Engineer: The target is an (S)-ureidoglycine aminohydrolase cupin domain-containing protein from Alphaproteobacteria, possibly just one domain of it. The site spans strands and loops, mixing charged and aromatic side chains.

Target sequence: MNLPVLADHGMTVVEGSGEVRHQTLSVNKELGIERGVWEAAEGVVEDTEADELAVIISGDATIKFLDGSGDPLELRPGTFLILREGSRTRWTVRKRLRKVYQTPWSGA

Starting nanobody: EVQLVESGGGVVQPGGSLRLSCAASGFDPSKSIMYWYRQAAGIERELIASIYTDGTTHYVDSVKGRFTISRDNSENTMYLQMNSLRAEDTGLYYCAAYDKKGYGYGSNRLYWGQGTLVTVSS

Folding the sequences together gives this model.
């Protein structure tokens, strides 16, 4: 599955290309929910998280919670991930990581 | 335009105290999550404290109990009270703010101040 590049992703690239790909799969405006697929190339990026539920589909990475809100988590296919809006995170991607996510939808 | 301006850095002896300020403009800081970072020479920038919109705070272990993050929403200013300072606290201190500008996935942004220098030495 080829996902389009998300050129304006706002993350800090620490190492590697910082390439992110993304595809929205559904929006439910009544419930205020967006679901989609996100993919990051090998490397290291830092991010400010949205409120999010995700499942890792493929790849290999570690997420570190830089704000001290939790212990590092190893990410493998099948890992469930809950992210609090505003958490500062560092993603060390060792194999191109793909996740499916659900997050609050923000519309125009 | 989002702007963050730090002030209050200086030279202080070990065991001393400093209060850093971060003046915010171009957004509503009461609706943002805000952070303090520091960077010592030759070391990567480290998040040290955060304050959420509900007032919840988080600290890394190296500063917990010594530093207090707070904000005054009437003055659009965030503070870092630093007590019991140590030589290892020397570095550039940056404020940062999470700002949700957007529409759709990936619209949130982190904005940075320019930094204020804290030197702890005898």
């Amino acid at each position: 599955m080829n996902l389009p590049v998300l050129a304006d992703h706002g993350m800090t690239v620490v190492e590697g290309s910082g390439e992110v790909r993304h595809q929205t799969l559904s929006v439910n405006k009544e419930l205020g929910i967006e679901r989609g697929v996100w993919e990051a190339a090998e490397g290291v990026v830092e991010d400010t998280e949205a409120d999010e539920l995700a499942v890792i589909i493929s790849g290999d990475a570690t997420i570190k919670f830089l704000d001290g809100s939790g212990d590092p988590l190893e990410l493998r296919p099948g890992t469930f991930l809950i992210l609090r809006e505003g958490s500062r995170t560092r993603w060390t991607v060792r194999k191109r990581l793909r996740k499916v996510y659900q997050t609050p939808w923000s519309g125009a | 335009e989002v702007q963050l301006v730090e002030s209050g850095g200086g030279v202080v002896q070990p065991g001393g105290s400093l209060r850093l300020s971060c003046a915010a403009s171009g957004f509503d800081p009461s609706k943002s999550i805000m952070y303090w970072y520091r960077q010592a020479a030759g070391i990567e920038r480290e998040l040290i404290a955060s304050i959420y919109t509900d007032g919840t705070t988080h600290y890394v272990d190296s500063v917990k109990g010594r530093f207090t993050i707070s904000r005054d929403n009437s003055e659009n200013t965030m503070y870092l009270q630093m007590n019991s300072l140590r030589a290892e606290d020397t570095g550039l201190y940056y404020c940062a703010a999470y700002d949700k500008k957007g529409y759709g996935y990936g619209s949130n942004r982190l904005y940075w101040g320019q930094g204020t220098l804290v030197t702890v030495s005898s």

Analyst: Every structure and binding outcome here is computed rather than measured. Numbering is sequential along each chain, without an antibody scheme.

The binder's CDR1, CDR2 and framework meet the target around Asp67 and from Arg84 to Arg90. CDR3 reaches the target's Asp8, Thr48 and Glu85, plus an aromatic patch of His22, Trp38 and Tyr101.

Engineer: True or false: Tyr98→Arg in CDR3 would boost the binder's affinity.

Analyst: False; predicted affinity goes down. Tyr98 rests against target Thr48 and Glu85, hydrogen-bonding to the latter. Arginine might seem a natural partner for glutamate, but the variant cannot be placed reliably, so its contacts are unknown.

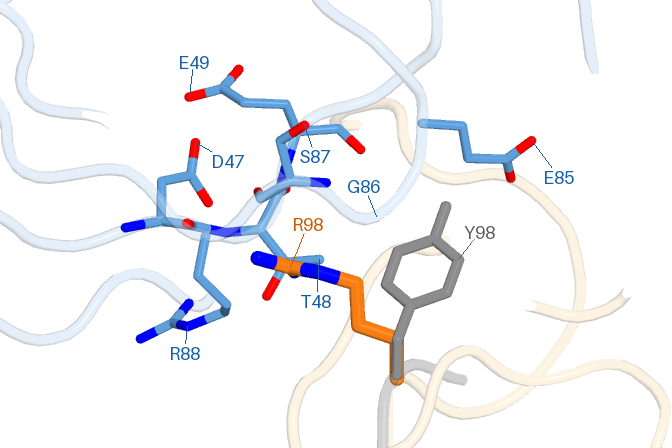
Tyr98→Arg overlaid on the earlier pose near target Thr48 and Glu85, with the old side chain gray, the new one orange and target residues blue. Dashes in these pictures mark polar contacts in a single prediction; a bond that most other predictions lack is treated as absent in the text.

Engineer: Does Tyr52→Asn in CDR2 improve recognition of the target?

Analyst: No; predicted recognition is about the same. Tyr52 hydrogen-bonds to target Asp67 and lies against Arg84 and Gly86, whereas asparagine finds no lasting partner. The binder shifts, and its Tyr98 loses the hydrogen bond to target Glu85. The contacts don't explain why this costs so little.

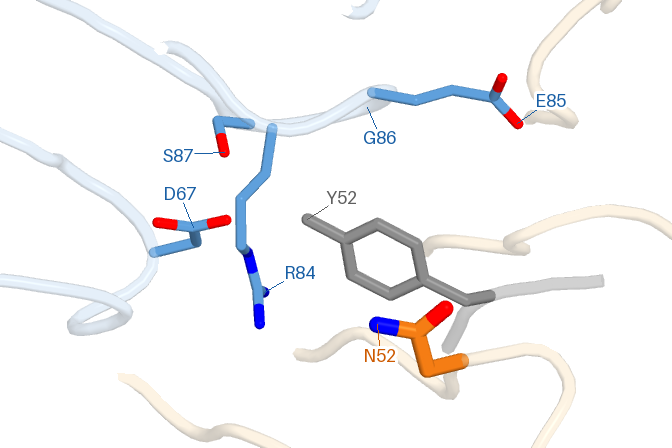
Tyr52→Asn near target Asp67, Arg84 and Gly86.

Engineer: Is Thr56→Asn in CDR2 deleterious to binding?

Analyst: No, it is predicted to be neutral. Both small polar side chains only graze target Arg84, so little seems to be at stake.

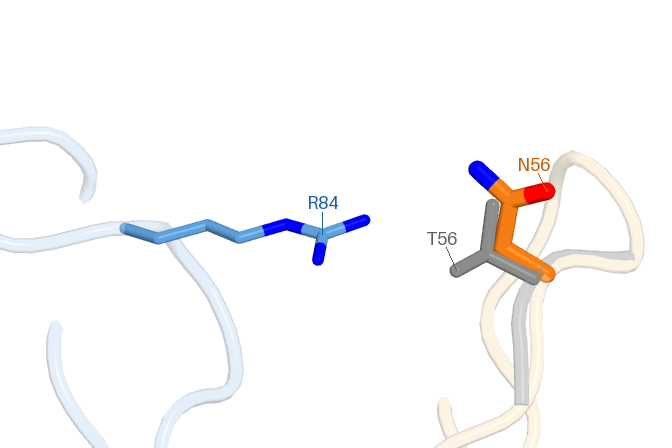
Thr56→Asn beside target Arg84.

Engineer: Should Tyr105→Val + Leu110→Trp in CDR3 be avoided?

Analyst: Yes, predicted binding drops. Tyr105 nestles in the target's aromatic patch and hydrogen-bonds to its Glu52 and Lys99, while binder Leu110 leans on target Arg88. The variant has no dependable placement. Valine may be too short or tryptophan too bulky; this round cannot separate them.

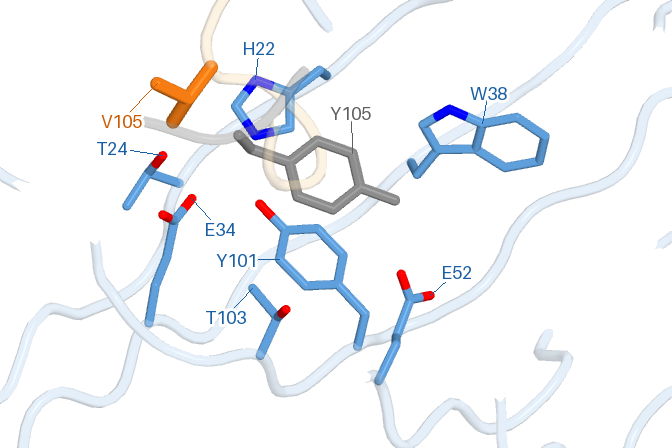
Tyr105→Val overlaid on the earlier pose near target His22, Trp38 and Tyr101.

Engineer: State whether His58→Ala in CDR2 is favourable or unfavourable.

Analyst: Favourable in the prediction, so this variant replaces the starting nanobody as the working design. His58 touches target Ser69 and hydrogen-bonds to Arg84. Alanine merely brushes target Asp67, but binder Thr56 now bonds to that arginine. Removing the ring may let this edge settle more comfortably.

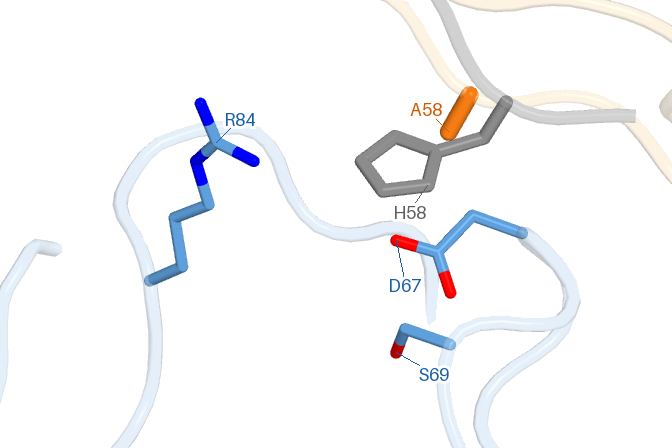
His58→Ala near target Asp67, Ser69 and Arg84.

Engineer: True or false: Tyr52→Phe would boost affinity.

Analyst: True, predicted affinity goes up, and the mutation is kept. The ring still lies against target Arg84 and Gly86, though the hydrogen bond to Asp67 goes with the hydroxyl. Binder Tyr105 also gains packing against target Glu52. Perhaps the lost bond never repays the cost of taking the hydroxyl out of water.

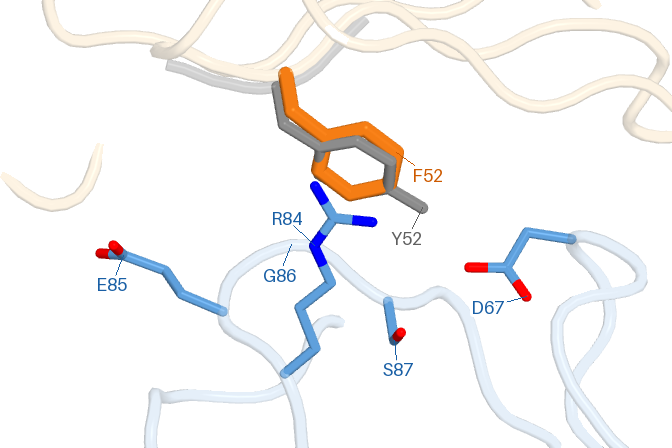
Tyr52→Phe near target Asp67, Arg84 and Gly86.

Engineer: Does Gly106→Arg in CDR3 confer improved recognition?

Analyst: No, modelled recognition worsens. Glycine skims target Leu6 and Asp8 through Gly10. Arginine makes no stable contact despite the nearby aspartate, and binder Tyr105 loses its hydrogen bond to target Glu52 while its backbone gains one to target Glu34. A long side chain here probably disturbs the loop.

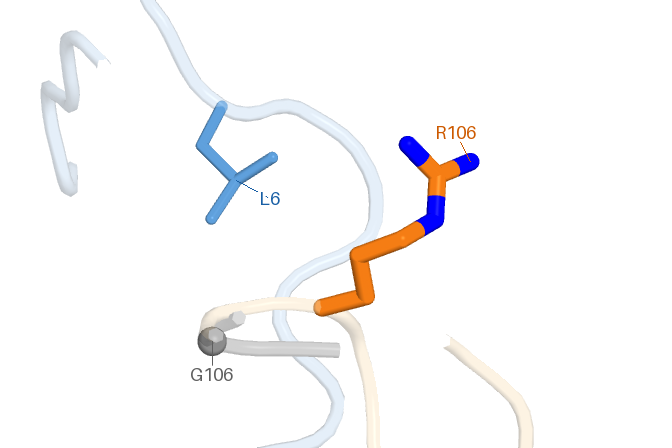
Gly106→Arg near target Leu6.

Engineer: Is Phe52→Glu deleterious to binding?

Analyst: Yes, the predicted loss is large. The ring covering target Arg84 and Gly86 is gone, and no convincing bound arrangement emerges. Since asparagine is tolerated in the starting design, ring loss alone is an incomplete explanation. A negative charge near target Asp67 may be the greater problem.

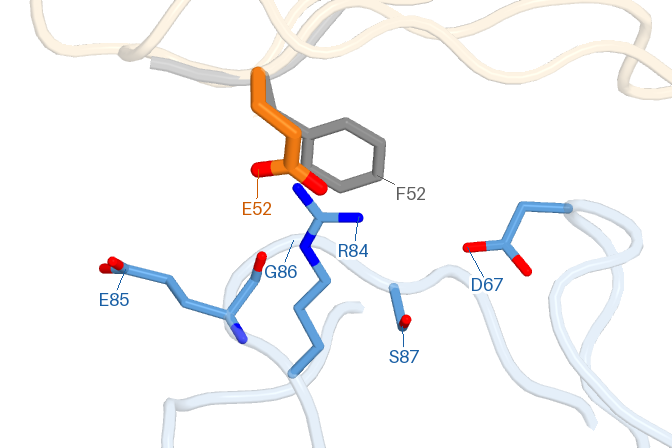
Phe52→Glu overlaid on the earlier pose near target Asp67, Arg84 and Gly86.

Engineer: Should Gly104→His + Asn108→Gln in CDR3 be avoided?

Analyst: Not necessarily; the pair is predicted to be neutral, and the working design stays unchanged. Both original residues make only glancing contact. His104 now meets target Ala108, and Gln108 hydrogen-bonds to the backbone of target Thr48. However, binder Tyr105 lets go of target Glu52, which may offset the gains.

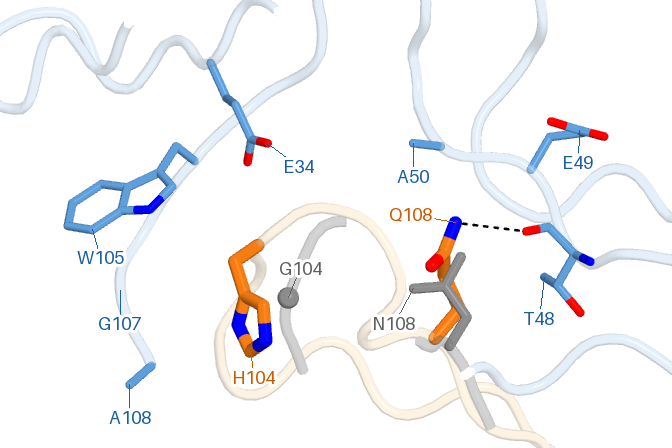
Gly104→His + Asn108→Gln near target Thr48, Ala50 and Ala108.

Engineer: Is Tyr98→His favourable or unfavourable?

Analyst: Unfavourable, as computed. Histidine keeps the contact with target Thr48 but loses the one with Glu85. The smaller, more polar ring probably covers this surface less well.

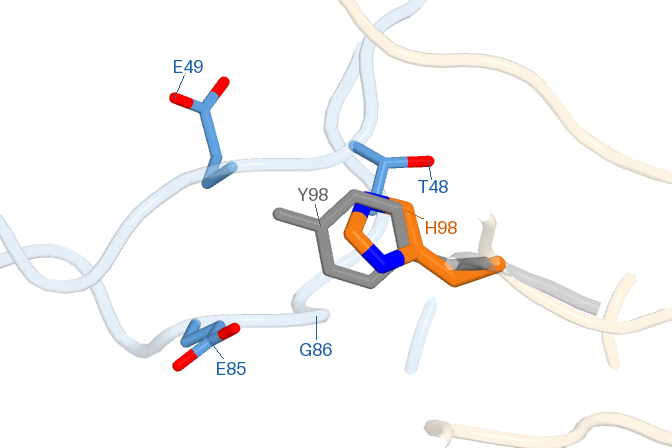
Tyr98→His near target Thr48 and Glu85.

Engineer: True or false: Lys100→Tyr in CDR3 would raise affinity.

Analyst: False; affinity is expected to fall. Lysine lies along target Glu85 and forms a salt bridge with it, while uncharged tyrosine hardly reaches it. New hydrogen bonds from the binder's backbone to target Ser106 and Glu34 apparently cannot replace that charge pairing.

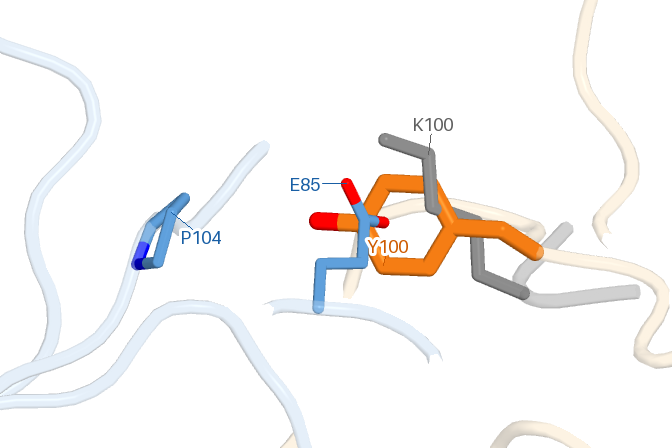
Lys100→Tyr near target Glu85 and Pro104.

Engineer: Does Ile33→His + Tyr103→Lys, in CDR1 and CDR3, improve recognition?

Analyst: Yes, predicted recognition improves, and both join the working design. Histidine preserves isoleucine's packing against target Glu85 and Gly86 and adds a hydrogen bond to the glutamate. Binder position 103 trades a backbone hydrogen bond to target Ser106 for contact with Ala108. A donor beside a carboxylate makes chemical sense, but neither mutation can be credited alone.

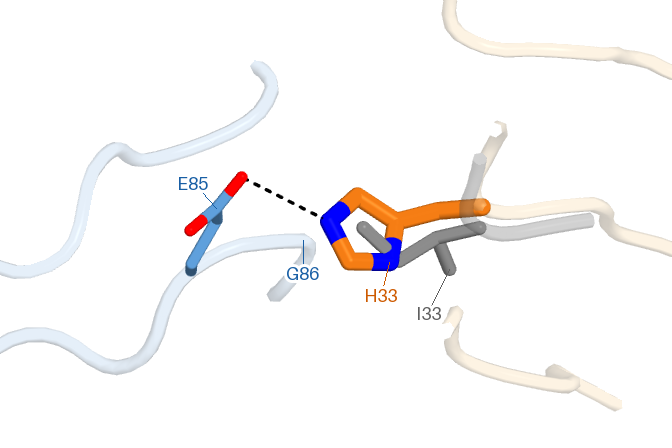
Ile33→His beside target Glu85 and Gly86.

Engineer: Is Tyr105→Arg + Arg109→Gln in CDR3 deleterious?

Analyst: Yes, it is predicted to be. Tyrosine's broad contact with the aromatic patch gives way to arginine's light touch on target Leu6 and His22. Binder Arg109 forms a salt bridge and a hydrogen bond with target Asp8, whereas glutamine only grazes target Gly10. Either loss could account for the decline.

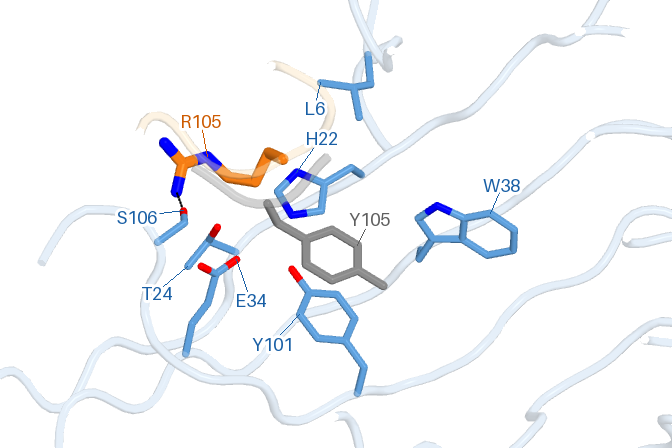
Tyr105→Arg near target Leu6, His22, Trp38 and Tyr101.

Engineer: Should Asn108→Gly be avoided?

Analyst: No, it boosts predicted binding and is carried forward. Both residues scarcely meet target Gly10, so the contacts don't explain the gain. Glycine may allow CDR3 a more relaxed backbone turn.

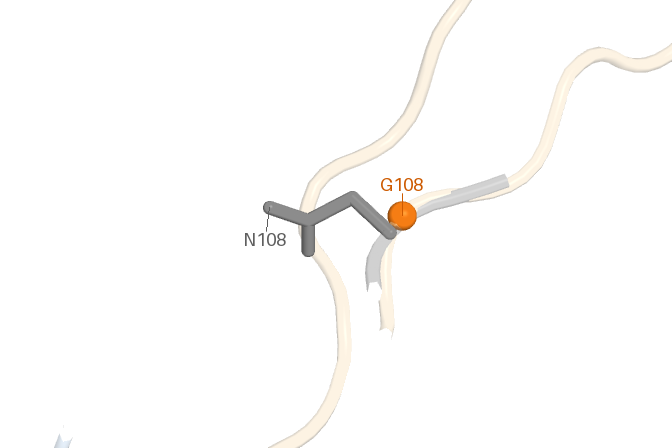
Asn108→Gly, with no target residue close enough to be drawn.

Engineer: State whether Gly104→Tyr is favourable or unfavourable.

Analyst: Unfavourable, by prediction. Glycine's backbone hydrogen-bonds to that of target Ser106, which tyrosine only brushes. Binder Tyr105 regains bonds to target Glu52 and Lys99 but leaves Leu6. The backbone pairing may matter in this version of the loop; histidine is tolerated here in an earlier paired mutation, where there is no such bond to lose.

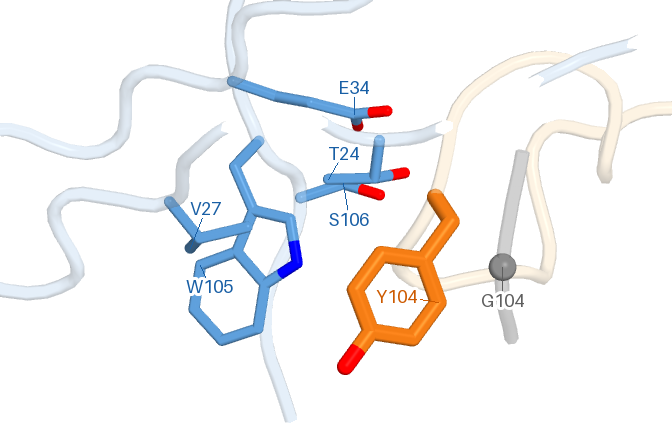
Gly104→Tyr near target Glu34, Trp105 and Ser106.

Engineer: True or false: Phe52→Leu + Tyr98→Thr would boost affinity.

Analyst: False; predicted affinity falls steeply. Leucine still meets target Gly86, and threonine still meets target Thr48. Farther along CDR3, contacts with target Leu6, Ser106 and Ala108 are lost, although bonds to Glu52 and Lys99 return. The smaller side chains may support the interface less well, but their shares in the loss are unknown.

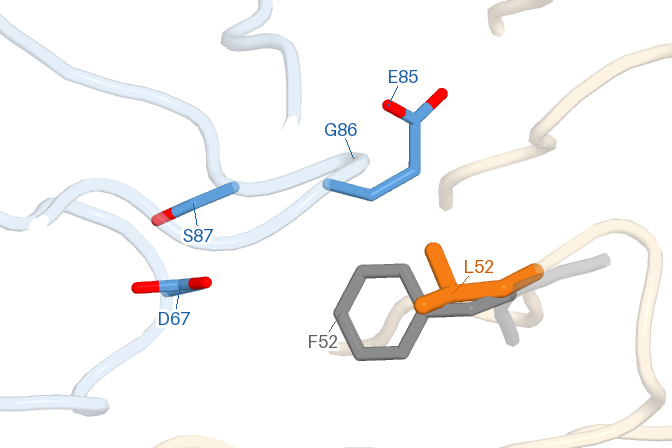
Phe52→Leu near target Asp67, Glu85 and Gly86.

Engineer: Does Tyr98→Ser + Arg109→Tyr confer improved recognition?

Analyst: No, computed recognition worsens. Serine still touches target Thr48, and the new tyrosine hydrogen-bonds to target Asp8, but the salt bridge is gone. The binder shifts, and its Tyr105 loses target Trp38 and Ser106. The missing charge, the missing ring at position 98, or both could be responsible.

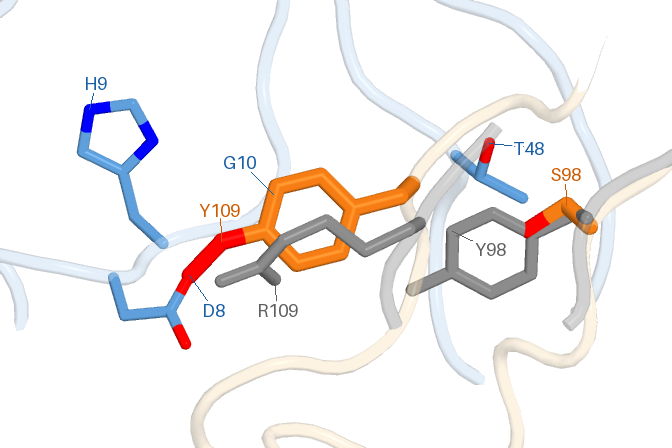
Tyr98→Ser + Arg109→Tyr near target Asp8, Gly10 and Thr48.

Engineer: Which design is best overall?

Analyst: The one carrying Ile33→His + Tyr52→Phe + His58→Ala + Tyr103→Lys + Asn108→Gly. It is predicted to bind far better than the starting nanobody, with a confidently modelled interface.

Final sequence: EVQLVESGGGVVQPGGSLRLSCAASGFDPSKSHMYWYRQAAGIERELIASIFTDGTTAYVDSVKGRFTISRDNSENTMYLQMNSLRAEDTGLYYCAAYDKKGKGYGSGRLYWGQGTLVTVSS

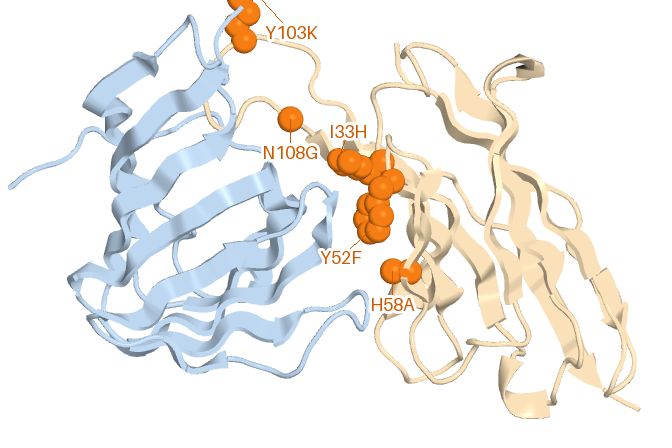
The final complex, with the target pale blue, the binder pale orange and side chains that differ from the start as orange spheres.

Engineer: What does this target want from a binder?

Analyst: The predictions favour aromatic rings at binder positions 52, 98 and 105: phenylalanine over target Gly86, tyrosine against target Thr48, and tyrosine in the aromatic patch. They also favour positive charges facing acids, with Lys100 at target Glu85 and Arg109 at target Asp8. The evidence for positions 105 and 109 comes from paired mutations, as does that for His33 and Lys103.

The binder's Tyr35, Tyr37 and Leu47 gather around target Arg88, and its Glu44 pairs with target Arg90, though no round tests them.

At the binder's edges, the predictions favour small residues: alanine at 58 and glycine at 104, 106 and 108. They disfavour glutamate at 52, arginine at 106, replacing Tyr98, and giving up the CDR3 salt bridges, even when new hydrogen bonds appear in exchange.